Designing a nanobody against a halobacterial winged helix-turn-helix protein

How can a binder grip a surface that offers many charges and little exposed hydrocarbon? This site on a winged helix-turn-helix protein from Halobacteria poses that problem. Its polar groups are well served by water, so a binder must replace the hydrogen bonds it displaces. All structures and binding outcomes here are computed, not measured.

Target sequence: MRVSADWMVLADDRILEFLDENGPRSPTKIKEEGPIPFSRQHINNRCMKLEEYGLTQNIGNGVYTITDDGERYLQGELDARTLAGE

Starting nanobody: EVQLQESGGGLVQAGGSLRLSCAASGRTFSISVVGWFRQAPGKEREFVAEIRLRTGKTYYADSVKGRFTISRDNAKNTVYLQMNSLKPEDTAVYYCAAIDTEVGKYAYWGQGTQVTVSS

Predicted complex (target, then binder):
């Protein structure tokens, strides 16, 4: 069971699920290929927020990958409330 | 404290194949993800492929999907990139990189190996 933190929103789970399923993608590709009716700008802001808490990483050219912590969060192996922002 | 060394680059004709190797040394037991990136002259470095070692999941950039295959040999602490149906557009310096479980993000980079595809 996932344990989310107060700073997280619904889009965060959808983004992490998408990256876990499809591998590294830009916010533009997440918008084009993903199932969620969020704007590209909102997805971008959340990718940045997720990176601040270590759940994604920008690996160049605006492409984000899910991190080890992001995978563990999705699998219920990490309590997001324990993460410290950067 | 993880060192990565690429090898296997070279000159190859379009339509040909090449296999790159990424040999890891140091604290190799803590590597959780290995990825390949490339950078052509005058362009930004771009993602090519990655393998997540815990699950065995592999991922590819759209430009190489179906032509490139990433794989691993745990006994040799080596990850491979098999590149088939090579095109001149694949010409670049190829870098391997790794995520260490303690860092949790790509933090270790090799020095690169040149791949040149002639038409």
């Amino acid at each position: 069971m996932r344990v989310s933190a107060d700073w997280m929103v619904l889009a965060d789970d959808r983004i992490l699920e998408f990256l876990d399923e499809n591998g590294p993608r830009s916010p533009t590709k997440i918008k084009e290929e993903g199932p969620i009716p969020f704007s590209r700008q909102h997805i971008n802001n959340r990718c940045m927020k997720l990176e601040e808490y270590g759940l994604t990483q920008n690996i160049g050219n605006g492409v984000y990958t899910i991190t080890d912590d992001g995978e563990r969060y999705l699998q219920g192996e990490l309590d997001a409330r324990t993460l410290a922002g950067e | 404290e993880v060192q990565l060394q690429e090898s296997g680059g070279g000159l190859v004709q379009a339509g040909g194949s090449l296999r790159l190797s990424c040999a890891a040394s140091g604290r190799t037991f803590s590597i959780s993800v290995v990825g390949w990136f490339r950078q052509a002259p005058g362009k930004e470095r771009e993602f090519v492929a990655e393998i997540r070692l815990r699950t065995g999941k592999t991922y590819y950039a759209d430009s190489v999907k179906g032509r490139f295959t990433i794989s691993r040999d745990n006994a040799k602490n080596t990850v491979y990139l098999q590149m088939n149906s090579l095109k001149p557009e694949d010409t670049a310096v190829y870098y391997c990189a790794a995520i260490d479980t303690e860092v949790g993000k790509y933090a270790y980079w090799g020095q690169g190996t040149q791949v040149t595809v002639s038409s």

Numbering is sequential along each chain, with no antibody scheme. Residues belong to the binder unless marked as the target's.

At the start, framework residues F37 and F47 rest on target I59. In CDR2, R52 pairs with target E71 and Y59 lies along target N22, G23 and P24, while Y106 in CDR3 covers target Q57, I59 and T65. Each trial mutates the best design so far, called the parent sequence.

Trial 1. Q: Is E50V/Y59N/G104H predicted to strengthen or weaken the complex with the target? A: It weakens it greatly, and no reliable pose emerges. In the parent, CDR2 residues E50 and Y59 both touch target P24, and Y59 hydrogen-bonds to the backbone of target D20. Asparagine is probably too short to do the tyrosine's work, though any of the three mutations could be responsible.

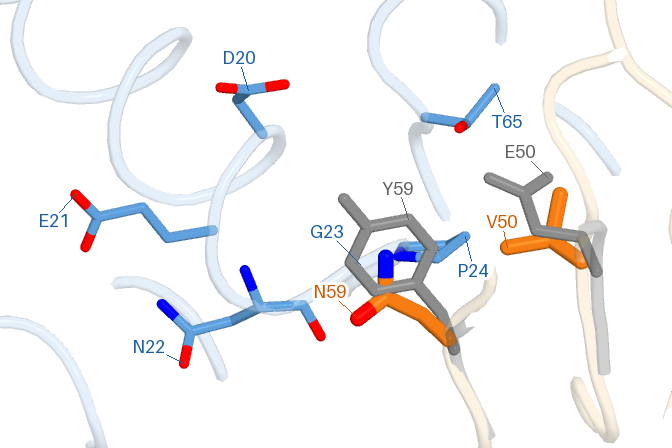
Y59N and E50V near target D20, P24 and T65, with old side chains gray, new ones orange and target residues blue. The close-ups each come from a single predicted structure, whose polar contacts are dashed; the text counts only contacts that most of the models share.

Trial 2. Q: Does G104S disrupt the binder's modelled association with the target? A: No, association is strongly promoted. The CDR3 glycine only grazes target T67 and D68. Serine hydrogen-bonds to the backbone of target D68 and D69, packs against the latter and adds a main-chain bond to target D68. Nearby, the T101 backbone gains a bond to target R72. A small hydroxyl side chain seems well suited to these exposed backbone groups, and this variant becomes the parent sequence.

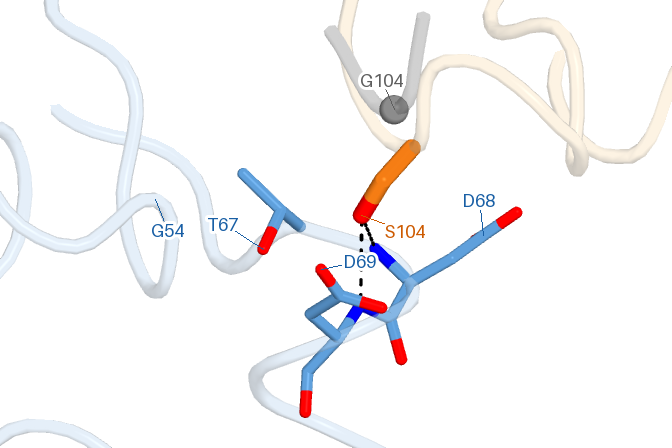
G104S beside target T67, D68 and D69.

Trial 3. Q: Is F29S/D100S/V103Y/S104G expected to increase affinity for the target? A: No; a decrease is expected. Positions 29 and 103 make no lasting contact before or after, and position 100 still only brushes target D68. Glycine at 104 keeps the main-chain bond to target D68 but gives up serine's other contacts, and the T101 backbone releases target R72. Undoing trial 2 is the likeliest cause.

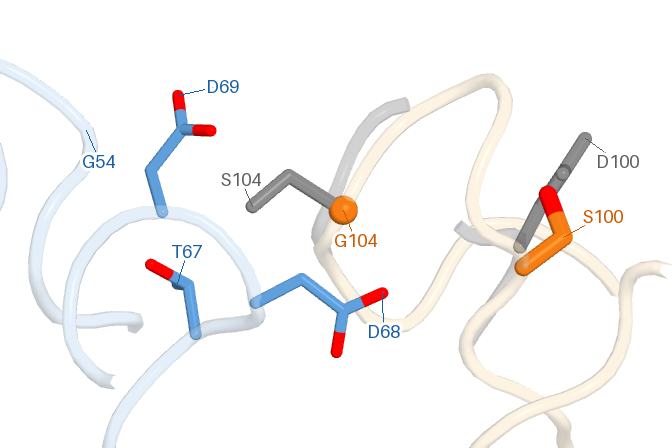
S104G and D100S, with target T67, D68 and D69.

Trial 4. Q: Does S32N/R54W/Y59R strengthen or weaken the predicted complex? A: It weakens it severely, leaving the binder without a dependable placement. The mutations replace a CDR1 serine bonded to target D68, a CDR2 arginine with no stable contact, and the tyrosine against target P24. Losing that ring may matter, but the effects cannot be separated.

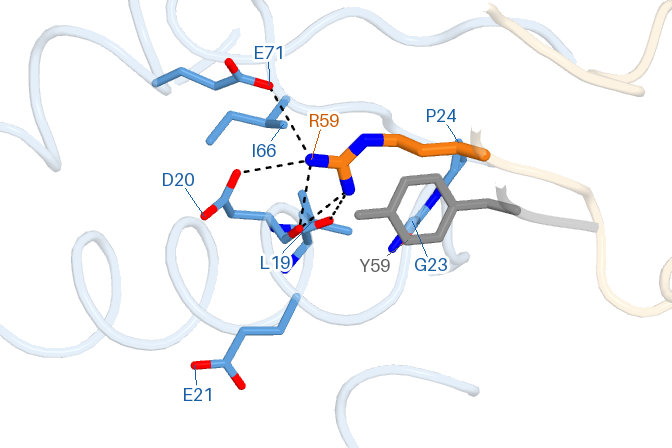
Y59R near target D20, P24 and E71.

Trial 5. Q: Is Y59F/D100L/Y106W predicted to disrupt association? A: Yes, badly. Phenylalanine still covers target N22 to P24 but has no hydroxyl for the backbone of target D20. Tryptophan at 106 keeps its packing on target Q57 and I59 while losing target T65 and the main-chain bond to target Q57. L100 makes no lasting contact, and the pose shifts. An aromatic ring alone may not suffice at the tyrosine positions.

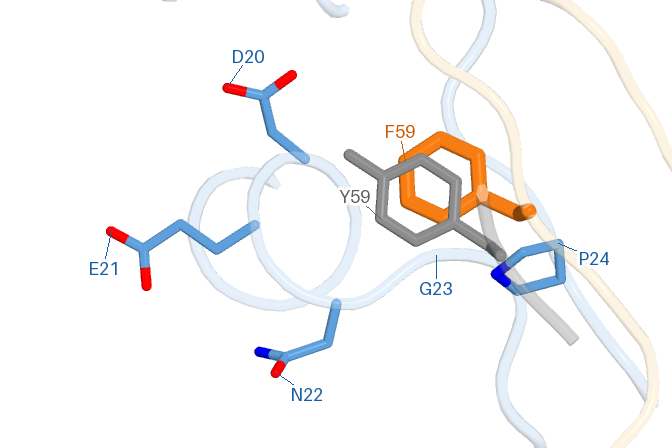
Y59F beside target D20 to P24.

Trial 6. Q: Is R52K/Y59W/I99T/T101L expected to raise affinity? A: No; a large drop is expected. Lysine forms salt bridges with target D20 and E71 but lacks arginine's hydrogen bonds to target T65 and the backbone of target I66. W59 extends its packing to target E21 yet loses the bond to target D20. L101 cannot make threonine's side-chain bonds to target D68 and R72, and position 99 stays marginal. Extra charge pairing apparently does not repay the lost hydrogen bonds.

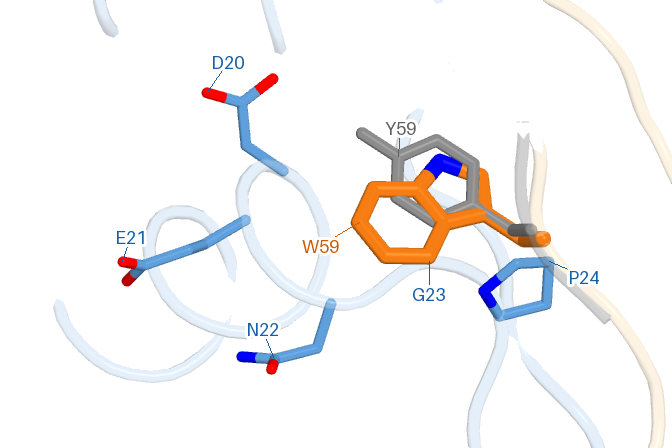
Y59W alongside target D20 to P24.

Trial 7. Q: In the model, does R52V/T101A/S104T strengthen or weaken the complex? A: It weakens it sharply, and no convincing pose is found. Valine cannot form the R52 salt bridge to target E71, and alanine lacks the T101 hydroxyl. Threonine retains a hydroxyl at 104, but in this company we cannot tell whether its extra methyl fits.

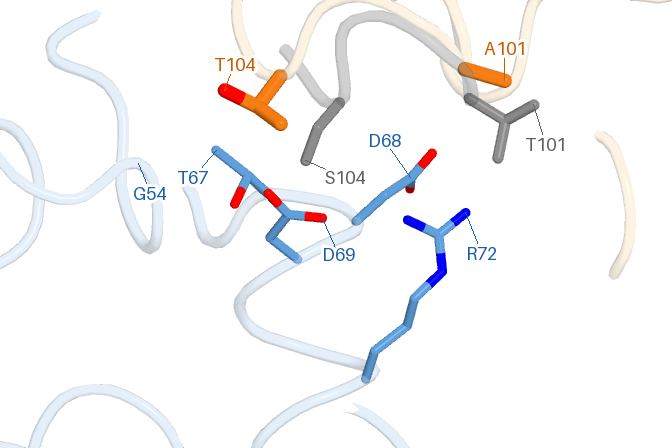
S104T and T101A near target D68, D69 and R72.

Trial 8. Q: Does R52L/R54G/S104I/Y106S disrupt the computed association? A: Yes, so severely that no trustworthy pose remains. R54 has no regular partner to lose. However, hydrocarbon replaces the hydrogen-bonding side chains at 52 and 104, and serine removes the ring over target I59, so three separate attachments probably suffer together.

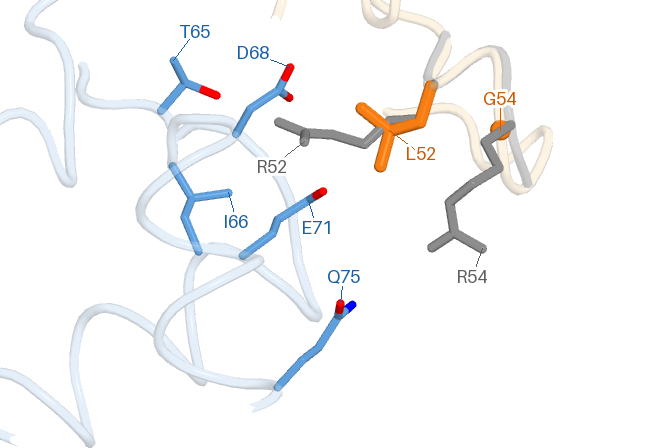
R52L and R54G overlaid on the parent's pose, near target T65, I66 and E71.

Trial 9. Q: Is T55R/S104G/K105R expected to increase affinity? A: No; a large decrease is expected. Position 55 in CDR2, previously without a partner, gains a salt bridge to target D20, and arginine at 105 packs on target Q57 as lysine does. Glycine at 104 again barely reaches the target, and the T101 backbone loses target R72. Given trial 2, the missing serine probably outweighs the new bridge.

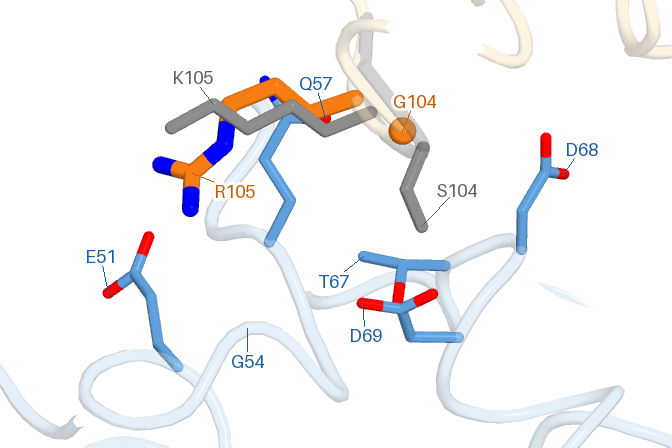
S104G and K105R near target Q57, T67 and D68.

Trial 10. Q: Is F29S/I99M/K105R predicted to strengthen or weaken the complex? A: It strengthens it, and all three mutations enter the parent sequence. In CDR3, I99 only skims target D68, whereas the longer, flexible methionine packs on target T67. S104 gains a hydrogen bond to target T67 while losing its main-chain bond to target D68. R105 stays on target Q57, and position 29 stays out of contact. Methionine is a plausible contributor, though it is not tested alone.

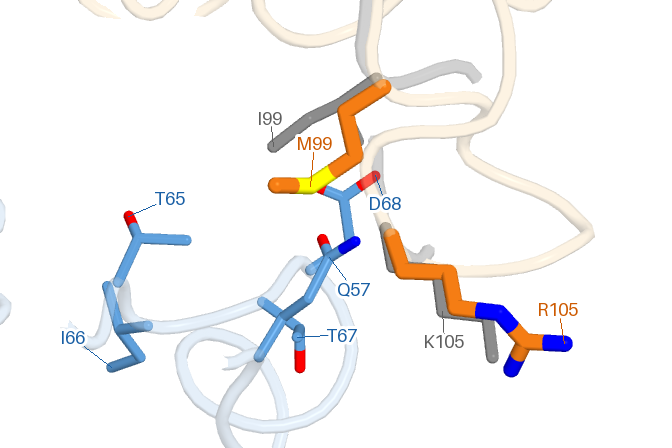
I99M and K105R beside target Q57 and T67.

Trial 11. Q: Does Y59W/S104L/Y106F disrupt association in the model? A: Yes, heavily. Each mutation removes a hydroxyl. W59 spreads across target D20 to P24 without the tyrosine's hydrogen bond. L104 touches target G54 and D69 but makes none of serine's bonds. F106 holds target Q57 and I59 but no longer meets target T65. Added nonpolar bulk seems a poor trade on this polar surface.

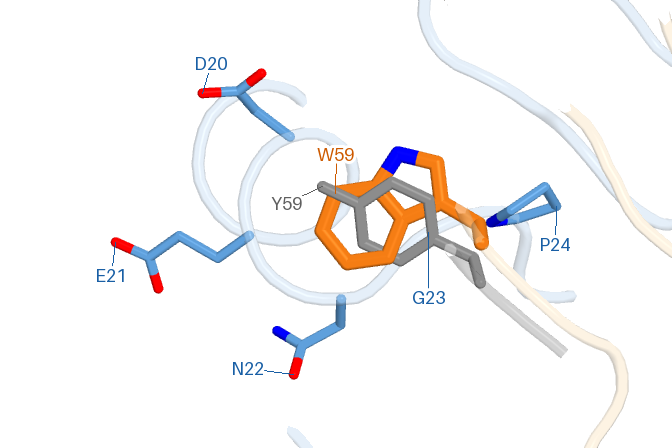
Y59W against target D20 to P24.

Trial 12. Q: Is M99H expected to increase affinity? A: No; a decrease is expected. Histidine gains a hydrogen bond to target D68 but gives up the packing on target T67. S104 recovers its main-chain bond to target D68, while T101 loses a bond to target R72. This single mutation suggests that packing at 99 is worth more than another polar contact.

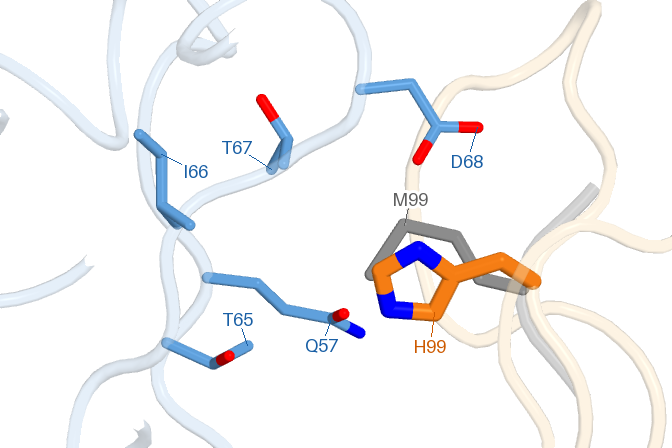
M99H near target T67 and D68.

Trial 13. Q: Does K57Y/Y59A/M99S strengthen or weaken the modelled complex? A: It weakens it greatly, with no reliable pose. K57 in CDR2 has no lasting contact in the parent. The other two mutations cut away side chains that cover target P24 and T67, which probably leaves too little surface to seat the binder.

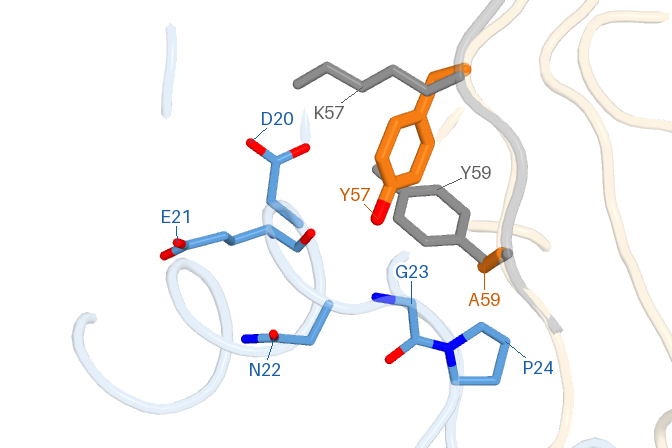
Y59A and K57Y laid onto the parent's pose, beside target D20 to P24.

Trial 14. Q: Is D100R predicted to disrupt association? A: Yes, association is disrupted. Either residue barely meets target D68, so direct contacts do not explain the result. Neighboring T101, however, loses both its side-chain and backbone bonds to target R72. The arginine may reshape the loop or repel that positive residue.

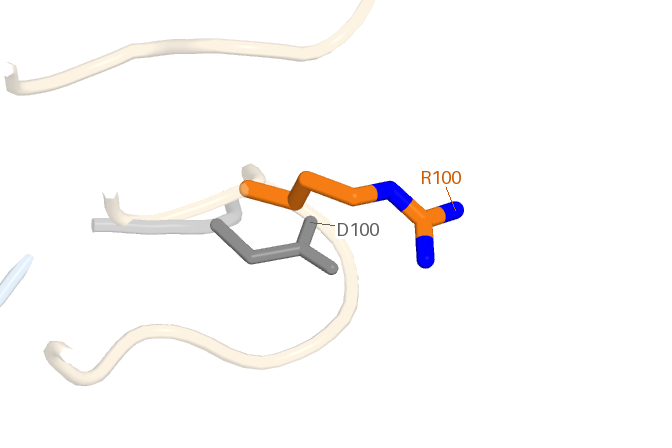
D100R, with no target residue close enough to be drawn.

Trial 15. Q: Is R52N/R105D/Y106Q expected to improve affinity? A: No; a steep fall is expected, and the binder finds no dependable position. Asparagine lacks the charge that pairs R52 with target E71, aspartate brings negative charge toward an acidic target, and glutamine has no ring to lay over target I59. Any of these could contribute.

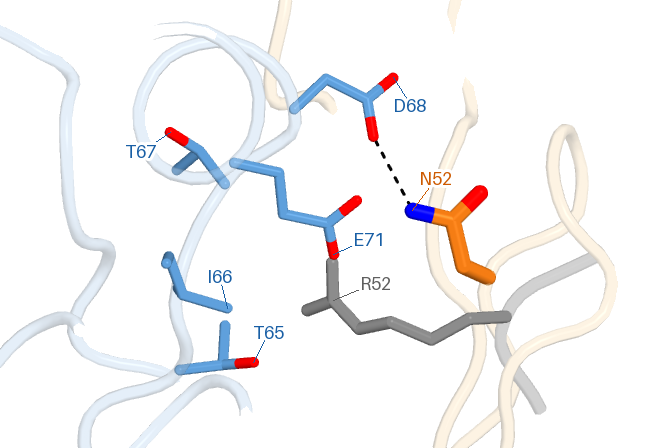
R52N near target T65, I66 and E71.

Trial 16. Q: Is Y59R/R105K/Y106I predicted to strengthen or weaken the complex? A: It weakens it greatly. R59 keeps the bond to the backbone of target D20 and adds salt bridges to target D20 and E71, but leaves target P24. I106 hardly touches target Q57, whose main-chain bond passes to K105. The pose shifts, pulling F47 off target I59 and S32 from its bond to target D68. The new charge pairs apparently cannot replace the two rings.

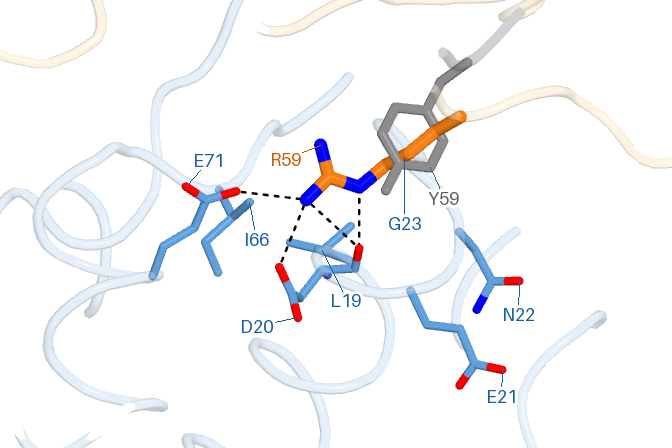
Y59R near target D20, G23 and E71.

Trial 17. Q: Does S32T/T55R/D100S/T101S disrupt the predicted association? A: No, association is promoted, and all four mutations are kept. T32 preserves the hydrogen bond to target D68 and adds packing there. R55 bridges target D20 and E71, while R54 now pairs with target D68, despite lying near the like charge of target R72. R52 trades its bond to target T65 for one to the backbone of target T67. S100 remains peripheral, and S101 gives up threonine's bonds to target D68 and R72, so these are not indispensable. The new salt bridges may compensate, but no mutation is isolated.

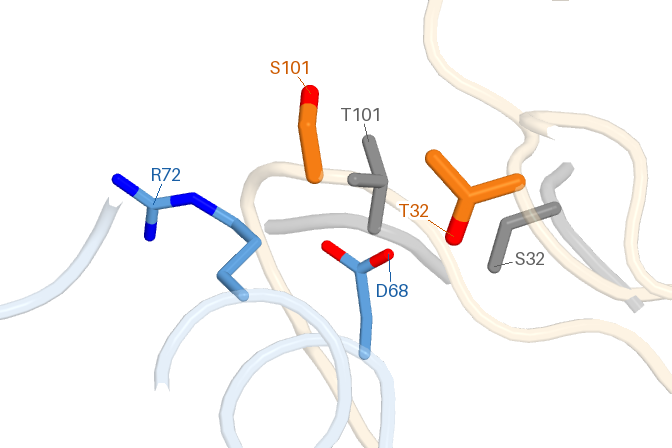
T101S and S32T near target D68 and R72.

The design from trial 17 is the best overall, with a confidently modelled interface and predicted binding far better than at the start.

Final nanobody: EVQLQESGGGLVQAGGSLRLSCAASGRTSSITVVGWFRQAPGKEREFVAEIRLRRGKTYYADSVKGRFTISRDNAKNTVYLQMNSLKPEDTAVYYCAAMSSEVSRYAYWGQGTQVTVSS

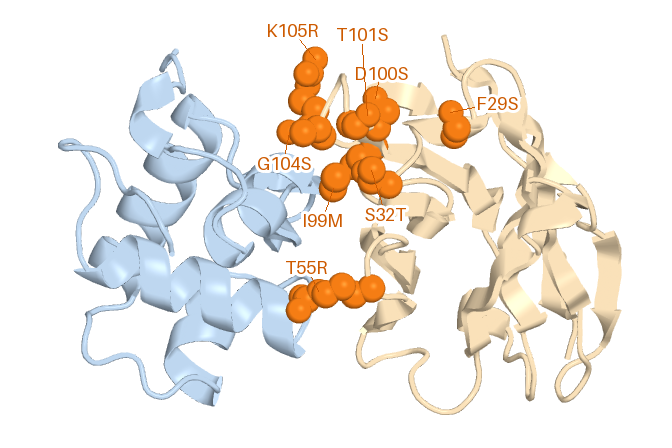
The final complex, with the target pale blue, the binder pale orange and side chains that differ from the start as orange spheres.

What does this target want from a binder? The predictions most clearly favor serine at 104, small and polar against the backbone of target D68 and D69. They also favor methionine over histidine at 99, where it packs on target T67.

They favor keeping Y59, the only residue tried there that both covers target P24 and bonds to the backbone of target D20. The same goes for Y106 across target Q57, I59 and T65, and for R52, which combines a salt bridge to target E71 with backbone hydrogen bonds. Every variant replacing one of these fares far worse, although always with other mutations present. F37 and F47 supply packing on target I59 but are never varied.

Around this core, the predictions favor a small hydroxyl residue at 32 and arginines at 54 and 55 facing the target's acids, though that support comes only from combined mutations. They disfavor arginine at 100, glycine or bulky hydrocarbon at 104, and giving up the core's rings or hydrogen bonds in exchange for extra salt bridges.